# A minibinder against Bifidobacterium moukalabense phosphoglycerate dehydrogenase

The target was phosphoglycerate dehydrogenase from Bifidobacterium moukalabense, or possibly one domain of it. Its site was a largely hydrophobic surface built from helices, strands and loops, with polar and charged residues around it.

Target sequence: MNNVLSIAWKLEWLQVHGYVREINGEQTLSTKALSLISKVPVVRLRLAVAKGMLEEGNTFHIPEDMLRDMRRGIKELQAKYNTTSMIEILYAEATK

Starting binder, 92 residues: NRRLRRFRRVLRRVRRRFGRRPTRRIDSYAIQEILEELEELVESPGLSPQTRLFLKFAILNLKLLLGDDEDDEEFQEFIDEAFDEIEDWLNQ

Predicted complex (target, then binder):
């Protein structure tokens, strides 16, 4: 894949390859995808979900301490790929 | 489409307010206003599934771009790029 692929194409690729999950009829980021864009280990995210501190498939209610760690990780990836596009970053991490 | 037109209008108003002055910076209150409009838009019944998914990425992206250093020039560039990506998607 080259870097001229559209955001829409990359989003569809992410859906097909398991970086998007369907929960209650809606598609959202999987915990694997969230781990890749944030550099937070997936086991920490799954534990937070199991404890009710993070709702799987609902990124609107992420605890502030988790958000802070995710921000640190995404800033490193933004610098690595020279972009703020989360879809571009996730695609690049998933295909490396 | 009503929520989409409202969102476009709000985003344009926010960007004009802050982008015309070297000392006026997009702050957390402006970003929170945009997030609230996005959260309403993402729930509207008239969106294609792919647009709804894109908006969920955009919402998370904006939440992750919020941080302690809102006065950083790099932060301002990142927010401006995030708004560009949203506009590019919605205007296609």
């Amino acid at each position: 894949m080259n870097n001229v692929l559209s955001i829409a194409w990359k989003l569809e690729w992410l859906q097909v390859h398991g970086y998007v999950r369907e929960i209650n009829g809606e598609q959202t980021l999987s915990t694997k995808a969230l781990s890749l864009i944030s550099k937070v280990p997936v086991v920490r995210l799954r534990l937070a979900v199991a404890k009710g501190m993070l709702e799987e498939g609902n990124t609107f209610h992420i605890p502030e301490d988790m958000l802070r760690d995710m921000r640190r990780g995404i800033k490193e990836l933004q610098a690595k790929y020279n972009t703020t596009s989360m879809i571009e970053i996730l695609y690049a991490e998933a295909t490396k | 489409n009503r929520r989409l037109r409202r969102f476009r209008r709000v985003l344009r108003r926010v960007r004009r307010r802050f982008g015309r002055r070297p000392t006026r910076r997009i702050d957390s209150y402006a970003i929170q206003e945009i997030l609230e409009e996005l959260e309403e838009l993402v729930e509207s019944p008239g969106l294609s599934p792919q647009t709804r998914l894109f908006l969920k990425f955009a919402i998370l992206n904006l939440k992750l771009l919020l941080g302690d250093d809102e006065d950083d020039e790099e932060f301002q560039e990142f927010i401006d790029e995030a708004f560009d990506e949203i506009e590019d998607w919605l205007n296609q």

All structures and binding outcomes here were computed, and none was checked by experiment.

The starting binder presented mainly its third helix, with Leu53, Phe54, Phe57, Leu60 and Leu64 against hydrophobic target side chains and Lys56 in a salt bridge with target Glu26. Its fourth helix ran past the target loop carrying Thr84 and Ser85. Each variant was made from the running best, initially this design.

## The Thr84 loop and the Gln78 edge

In terms of binding the target, K63A, L66M, E81V and E85N together were predicted to make the binder far inferior to the running best. Binder Lys63 and Leu66 had hydrogen-bonded to target Arg71 through their backbones, while Glu81 and Glu85 had bonded to target Thr84 and Ser85. The variant could not be placed reliably, so no single replacement could be blamed.

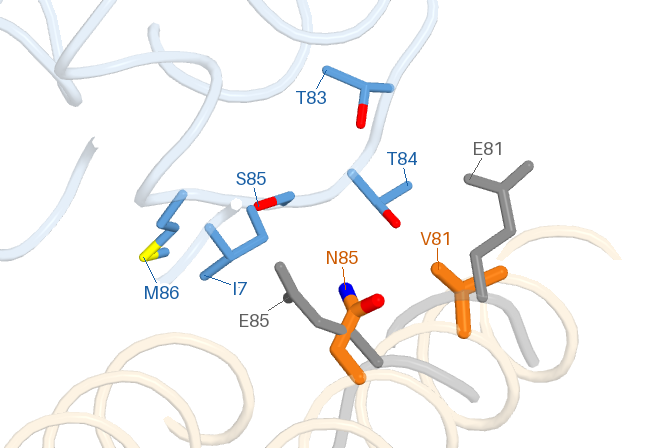
E81V and E85N near target Thr84 and Ser85, with old side chains gray, new ones orange and target residues blue. In every panel, a dashed line is a polar contact in that particular model; the discussion ignores those that don't recur across predictions.

With E39R, D68E and F78K applied, predicted binding was enhanced. Binder Arg39 rested against target Phe60, which the glutamate had only grazed, and Glu68 came just within reach of target Gln78. Binder Lys78 kept the phenylalanine's contact with target Thr84 and hydrogen-bonded to Gln78, suggesting that a donor suited this polar edge. All three replacements were carried forward.

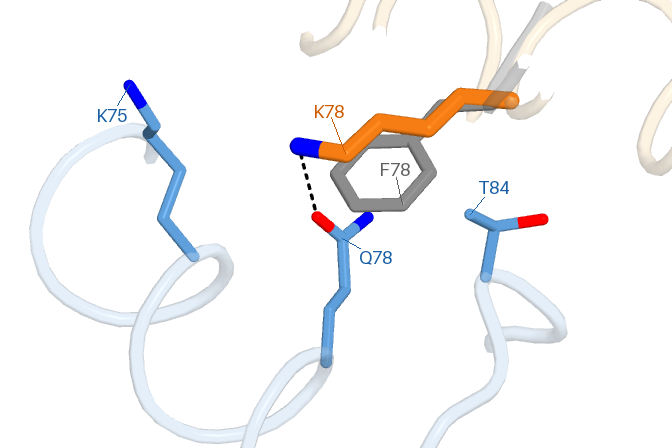
F78K beside target Lys75, Gln78 and Thr84.

The next variant introduced L65K, E68Y and E85A, and the computed outcome was a steep decline. Binder Tyr68 lay against target Arg71 and Lys75, while Lys65 remained marginal. Ala85 gave up the hydrogen bond to target Ser85, and binder Leu64 lost contact with target Arg71 and Met86. These losses may have outweighed the tyrosine's new packing.

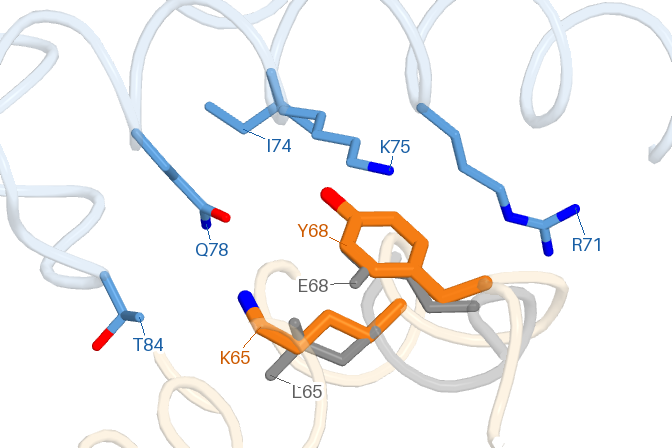
E68Y and L65K with target Arg71, Lys75, Gln78 and Thr84.

## The third helix and the patch around target Ile74

The predicted affinity of the R39E, K56I, L64Y and K78F variant sank far below the running best. It undid two accepted replacements, removed the salt bridge to target Glu26, and introduced a hydroxyl where binder Leu64 had met target Met70, Ile74 and Met86. No dependable pose emerged to separate these effects.

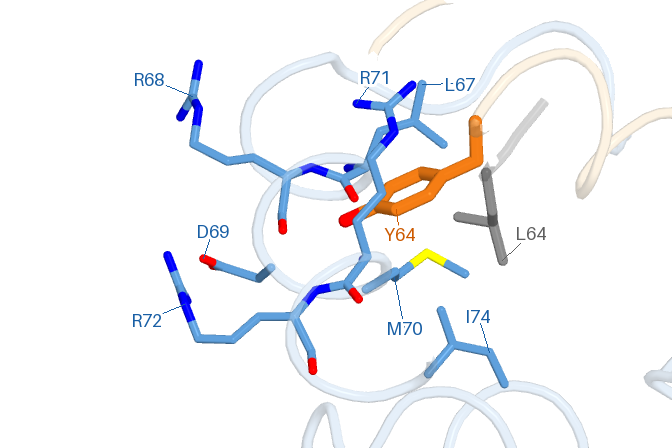
L64Y, overlaid on the earlier pose, near target Leu67, Met70, Arg71 and Ile74.

Against the running best, the K56A, F57V, L64K and E81N variant lost heavily on modelled affinity. The binder sat differently: Val57 met target Met70 and Arg71, away from the Leu11, Leu29 and Ile87 cluster that had held Phe57, and binder Lys64 lay near the like charge of Arg71. Shrinking one hydrophobic anchor and charging another probably undermined the original arrangement.

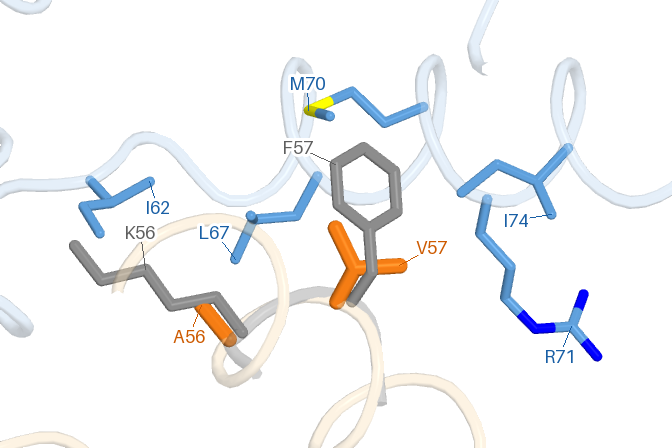
F57V and K56A near target Leu67, Met70 and Arg71, with the old binder overlaid on the variant's pose.

Once R52Y, L60V, L64W and A82Q were made, the binder was expected to grip far more loosely than the running best. Binder Arg52 and Ala82 had been peripheral, whereas Leu60 had touched target Thr59 and Leu64 had occupied the Ile74 patch. A shorter valine and a bulky tryptophan may have fitted poorly, though the pose was too uncertain to tell.

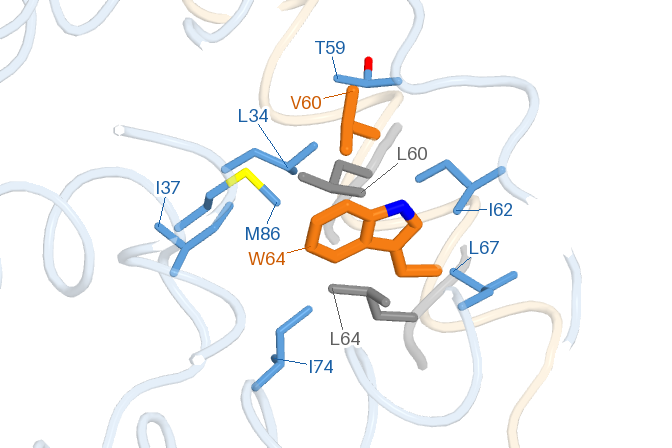
L64W and L60V among target Thr59, Ile62, Leu67, Ile74 and Met86.

For binding the target, I59L, K63Y and L64R made the binder inferior to the running best in the prediction. Binder Leu59 and Tyr63 still lay on target Phe60, but Lys63's hydrogen bond to its backbone was gone. Binder Arg64 left target Met70 and Met86 and bonded to Gln78, which binder Lys78 released. Trading hydrophobic burial for a polar contact was a plausible cost.

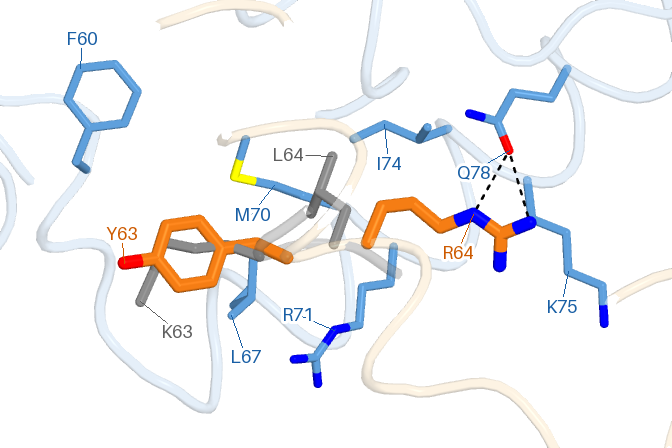
L64R and K63Y with target Phe60, Arg71, Ile74 and Gln78.

## The flanks at target Phe60, Ser85 and Ala8

With L35Q, I59V, E81Q and E85L applied, predicted binding was roughly maintained. Binder Gln35 lost a glancing contact with target Phe60, while Val59 stayed against that ring. Binder Gln81 preserved the hydrogen bond to target Thr84, and Leu85 touched Ser85 without bonding to it. Neither glutamate's charge therefore seemed essential. The running best stayed unchanged.

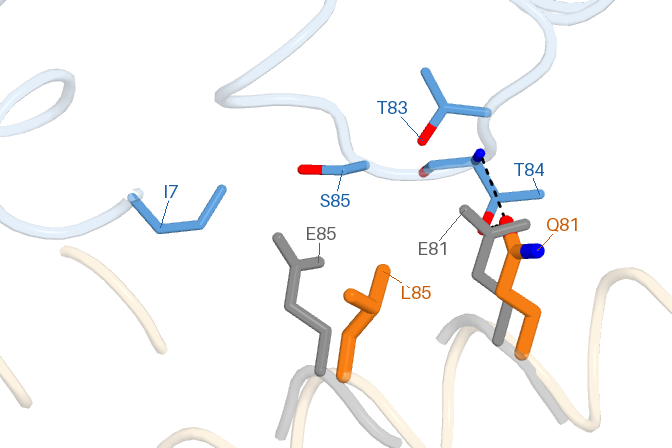
E85L and E81Q beside target Thr84 and Ser85.

The binder then received L60W, K63F and E85M, and computed binding declined sharply. Large rings replaced binder Leu60 and Lys63 beside target Thr59 and Phe60, and methionine replaced the hydrogen-bond partner of target Ser85. Crowding was possible, but there was no trustworthy pose to show it.

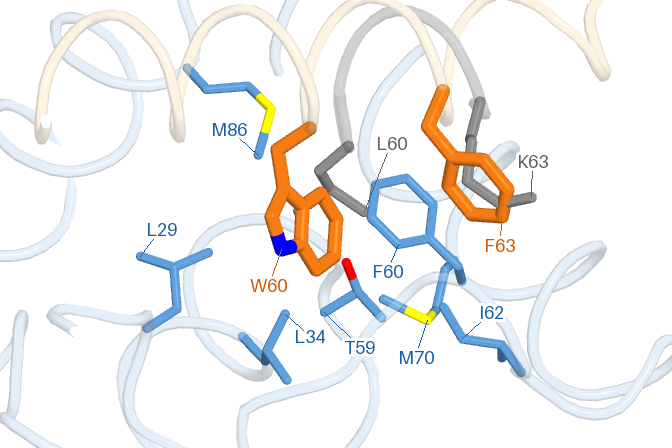
L60W and K63F near target Thr59, Phe60, Ile62 and Met86.

The Q50V, L60G and E68W variant's modelled affinity fell far below the running best, and its placement was unresolved. Valine could not reproduce binder Gln50's hydrogen bond to the backbone of target Ala8. Glycine removed the side chain facing target Thr59 and may have loosened the binder's helix. Binder Glu68 had only skimmed target Gln78.

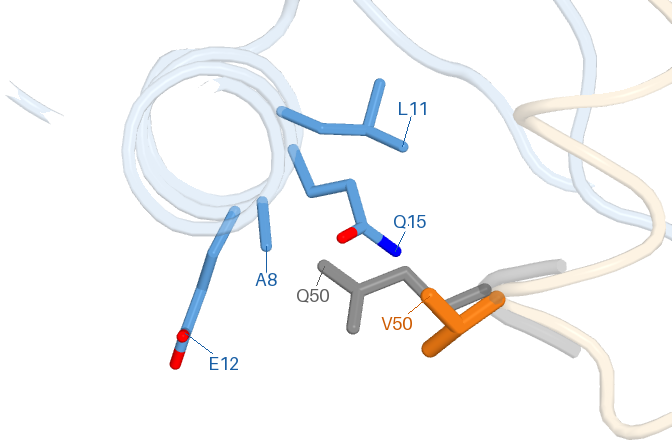
Q50V, overlaid on the earlier pose, near target Ala8, Leu11, Glu12 and Gln15.

Compared with the running best, the Q50N, F54W and A82R variant lost by a wide margin on predicted affinity. The shorter binder Asn50 may have failed to reach target Ala8, and tryptophan may have been too large where Phe54 had met target Ile7 and Ile87. Binder Ala82 had made little contact. Without a credible pose, both explanations remained guesses.

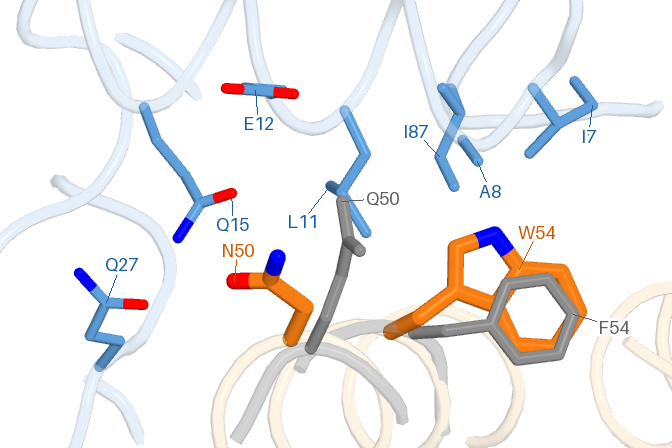
Q50N and F54W, overlaid on the earlier pose, with target Ile7, Ala8, Leu11 and Ile87.

After I59L, A82R and E85W, the binder was predicted to hold the target much more loosely than the running best. Binder Leu59 kept target Phe60, and Arg82 and Trp85 settled on the target's Thr84 loop. However, the hydrogen bond to target Ser85 vanished, binder Lys78 lost target Gln78 and Thr84, and binder Leu64 lost target Met70. The added bulk may have displaced useful neighbors.

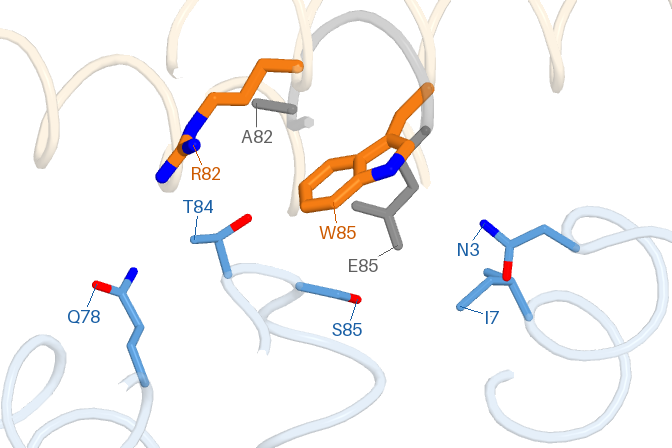
E85W and A82R near target Gln78, Thr84 and Ser85.

In modelled binding, L35W, F54Y, I59N and E85V left the binder far inferior to the running best. Binder Trp35 and Asn59 met target Phe60 much as their predecessors had, but Tyr54 lost target Ile7 and Val85 made no lasting contact. Hydrogen bonds from binder Asn61 and Lys78 also disappeared, and Lys78 lay near the positive target Lys75. Several small losses probably accumulated.

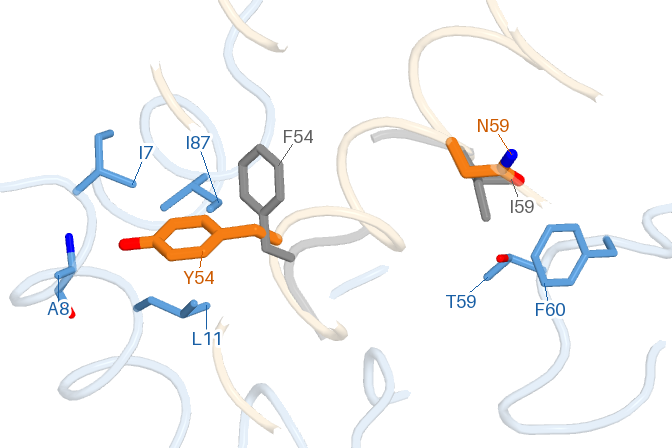
F54Y and I59N with target Ile7, Phe60 and Ile87.

## The central face around target Met86

With R39D, I59Q and L64E applied, expected binding was greatly reduced. Binder positions 39 and 59 both lost target Phe60, and in an altered pose Glu64 formed salt bridges with target Arg68 and Arg71. Those charge pairs apparently did not compensate for the lost packing, including binder Leu64's against target Ile74 and Met86.

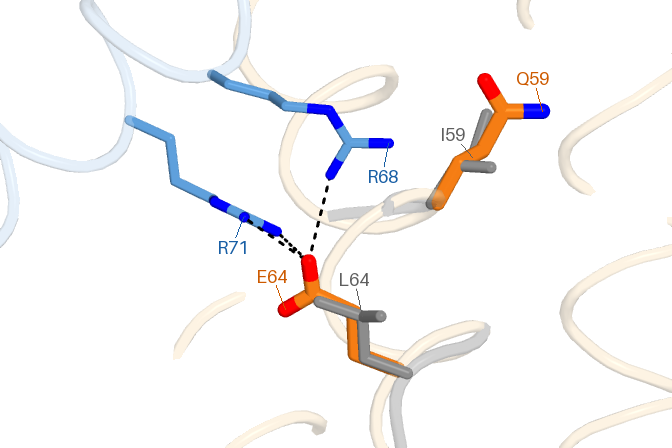
L64E and I59Q with target Arg68 and Arg71, the old binder overlaid on the variant's pose.

The replacements F57Y, G67Y and E81Y came next, and the predicted result was a large decline. The binder shifted, with Tyr67 against target Leu34, Thr59, Ile62 and Met70, and Tyr81 no longer engaging target Thr84. Binder Tyr57 touched only target Ile7 and Ile87, abandoning most of Phe57's cluster. Either its hydroxyl or the new bulk at position 67 could have driven the move.

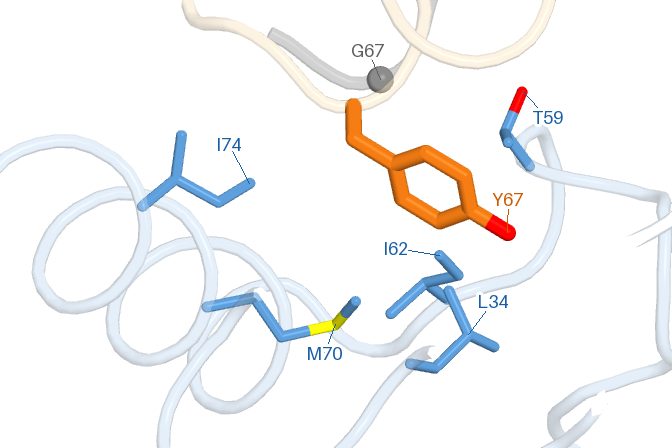
G67Y near target Leu34, Thr59, Ile62 and Met70, with the old binder overlaid on the variant's pose.

The I31V, N61D, K63S and L64F variant's computed affinity rose above the running best. Binder Phe64 kept target Ile74 and Met86 and exchanged Met70 and Arg71 for Ile62 and Leu67, surroundings well suited to a nonpolar ring. Binder Asp61 bonded to the backbone of target Met86 instead of Thr84, at the start of a helix, where exposed amides often favor a carboxylate.

Binder Val31 and Ser63 had no stable contacts, so Lys63 was dispensable in this setting, and target Phe60 now met binder Leu53 and Phe57 rather than Ile59. Credit could not be divided among the four replacements, and all were carried forward.

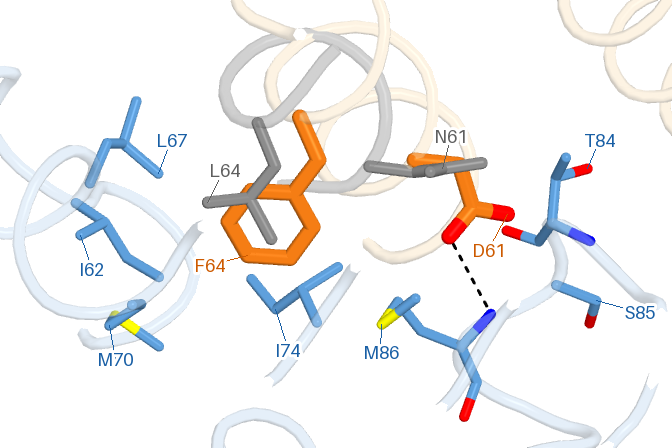
L64F and N61D among target Ile62, Leu67, Ile74, Ser85 and Met86.

Against this running best, the F57Y, F64H, L65G and E68G variant lost badly on predicted affinity. Both binder rings facing target Met86 became more polar, and the glycines removed side chains that had reached target Thr84, Lys75 and Gln78. No convincing pose was found; the cost of burying polar groups and the added flexibility were both candidate causes.

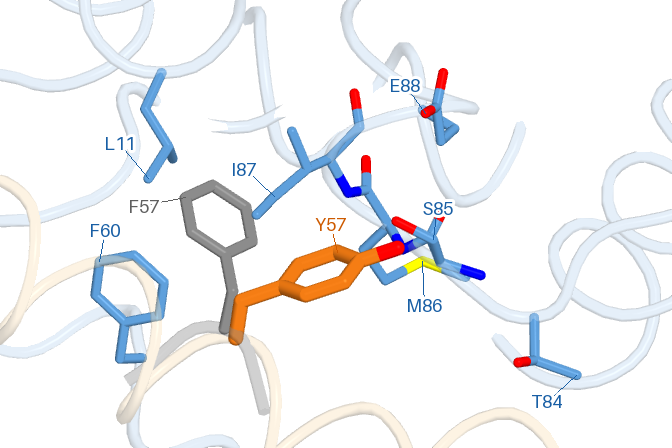
F57Y, overlaid on the earlier pose, near target Leu11, Phe60, Met86 and Ile87.

Once L53R, K56L and D61F were made, the modelled grip was far looser than that of the running best. Arginine put a charge where binder Leu53 had nestled against target Leu11, Val20 and Phe60. The other replacements removed the groups that had bonded to target Glu26 and the Met86 backbone. Each plausibly mismatched its surroundings, although the complex could not be modelled with confidence.

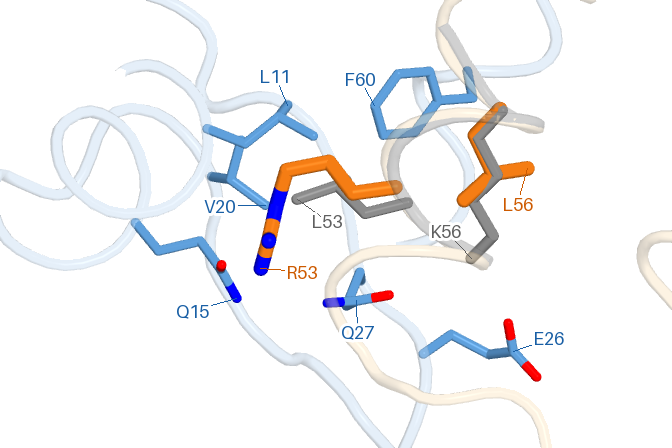
L53R and K56L, overlaid on the earlier pose, with target Leu11, Val20, Glu26 and Phe60.

## The whole interface

The best design carried I31V, E39R, N61D, K63S, L64F, D68E and F78K. It was predicted to bind far better than the start, with a confidently modelled interface.

Final sequence: NRRLRRFRRVLRRVRRRFGRRPTRRIDSYAVQEILEELRELVESPGLSPQTRLFLKFAILDLSFLLGEDEDDEEFQEKIDEAFDEIEDWLNQ

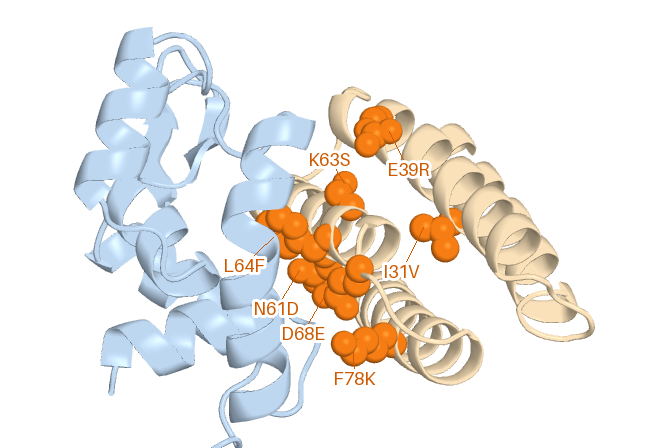
The final complex, with the target pale blue, the binder pale orange and side chains that differ from the start as orange spheres.

The predictions favored a continuous hydrophobic face on the binder's third helix. Leu53, Phe54 and Phe57 covered the region around target Leu11 and Ile87, while Leu60 and Phe64 met target Ile62 and Met86. Binder Trp89, which was never varied, extended that cover to target Ile7 and Ala8.

Around this face, they favored polar binder side chains with specific partners: Gln50 for the target's Ala8 backbone, Lys56 for Glu26, Asp61 for the Met86 backbone, and Glu68 and Lys78 for Gln78. Binder positions 59, 63, 81 and 85 tolerated some substitutions.

They disfavored variants with charged or polar groups at binder positions 53, 57 and 64, including tyrosine at the latter two, as well as variants that enlarged Phe54, resized Leu60 or replaced Gln50 or Lys56. Because every variant combined several replacements, these preferences were inferred from patterns rather than isolated at single positions.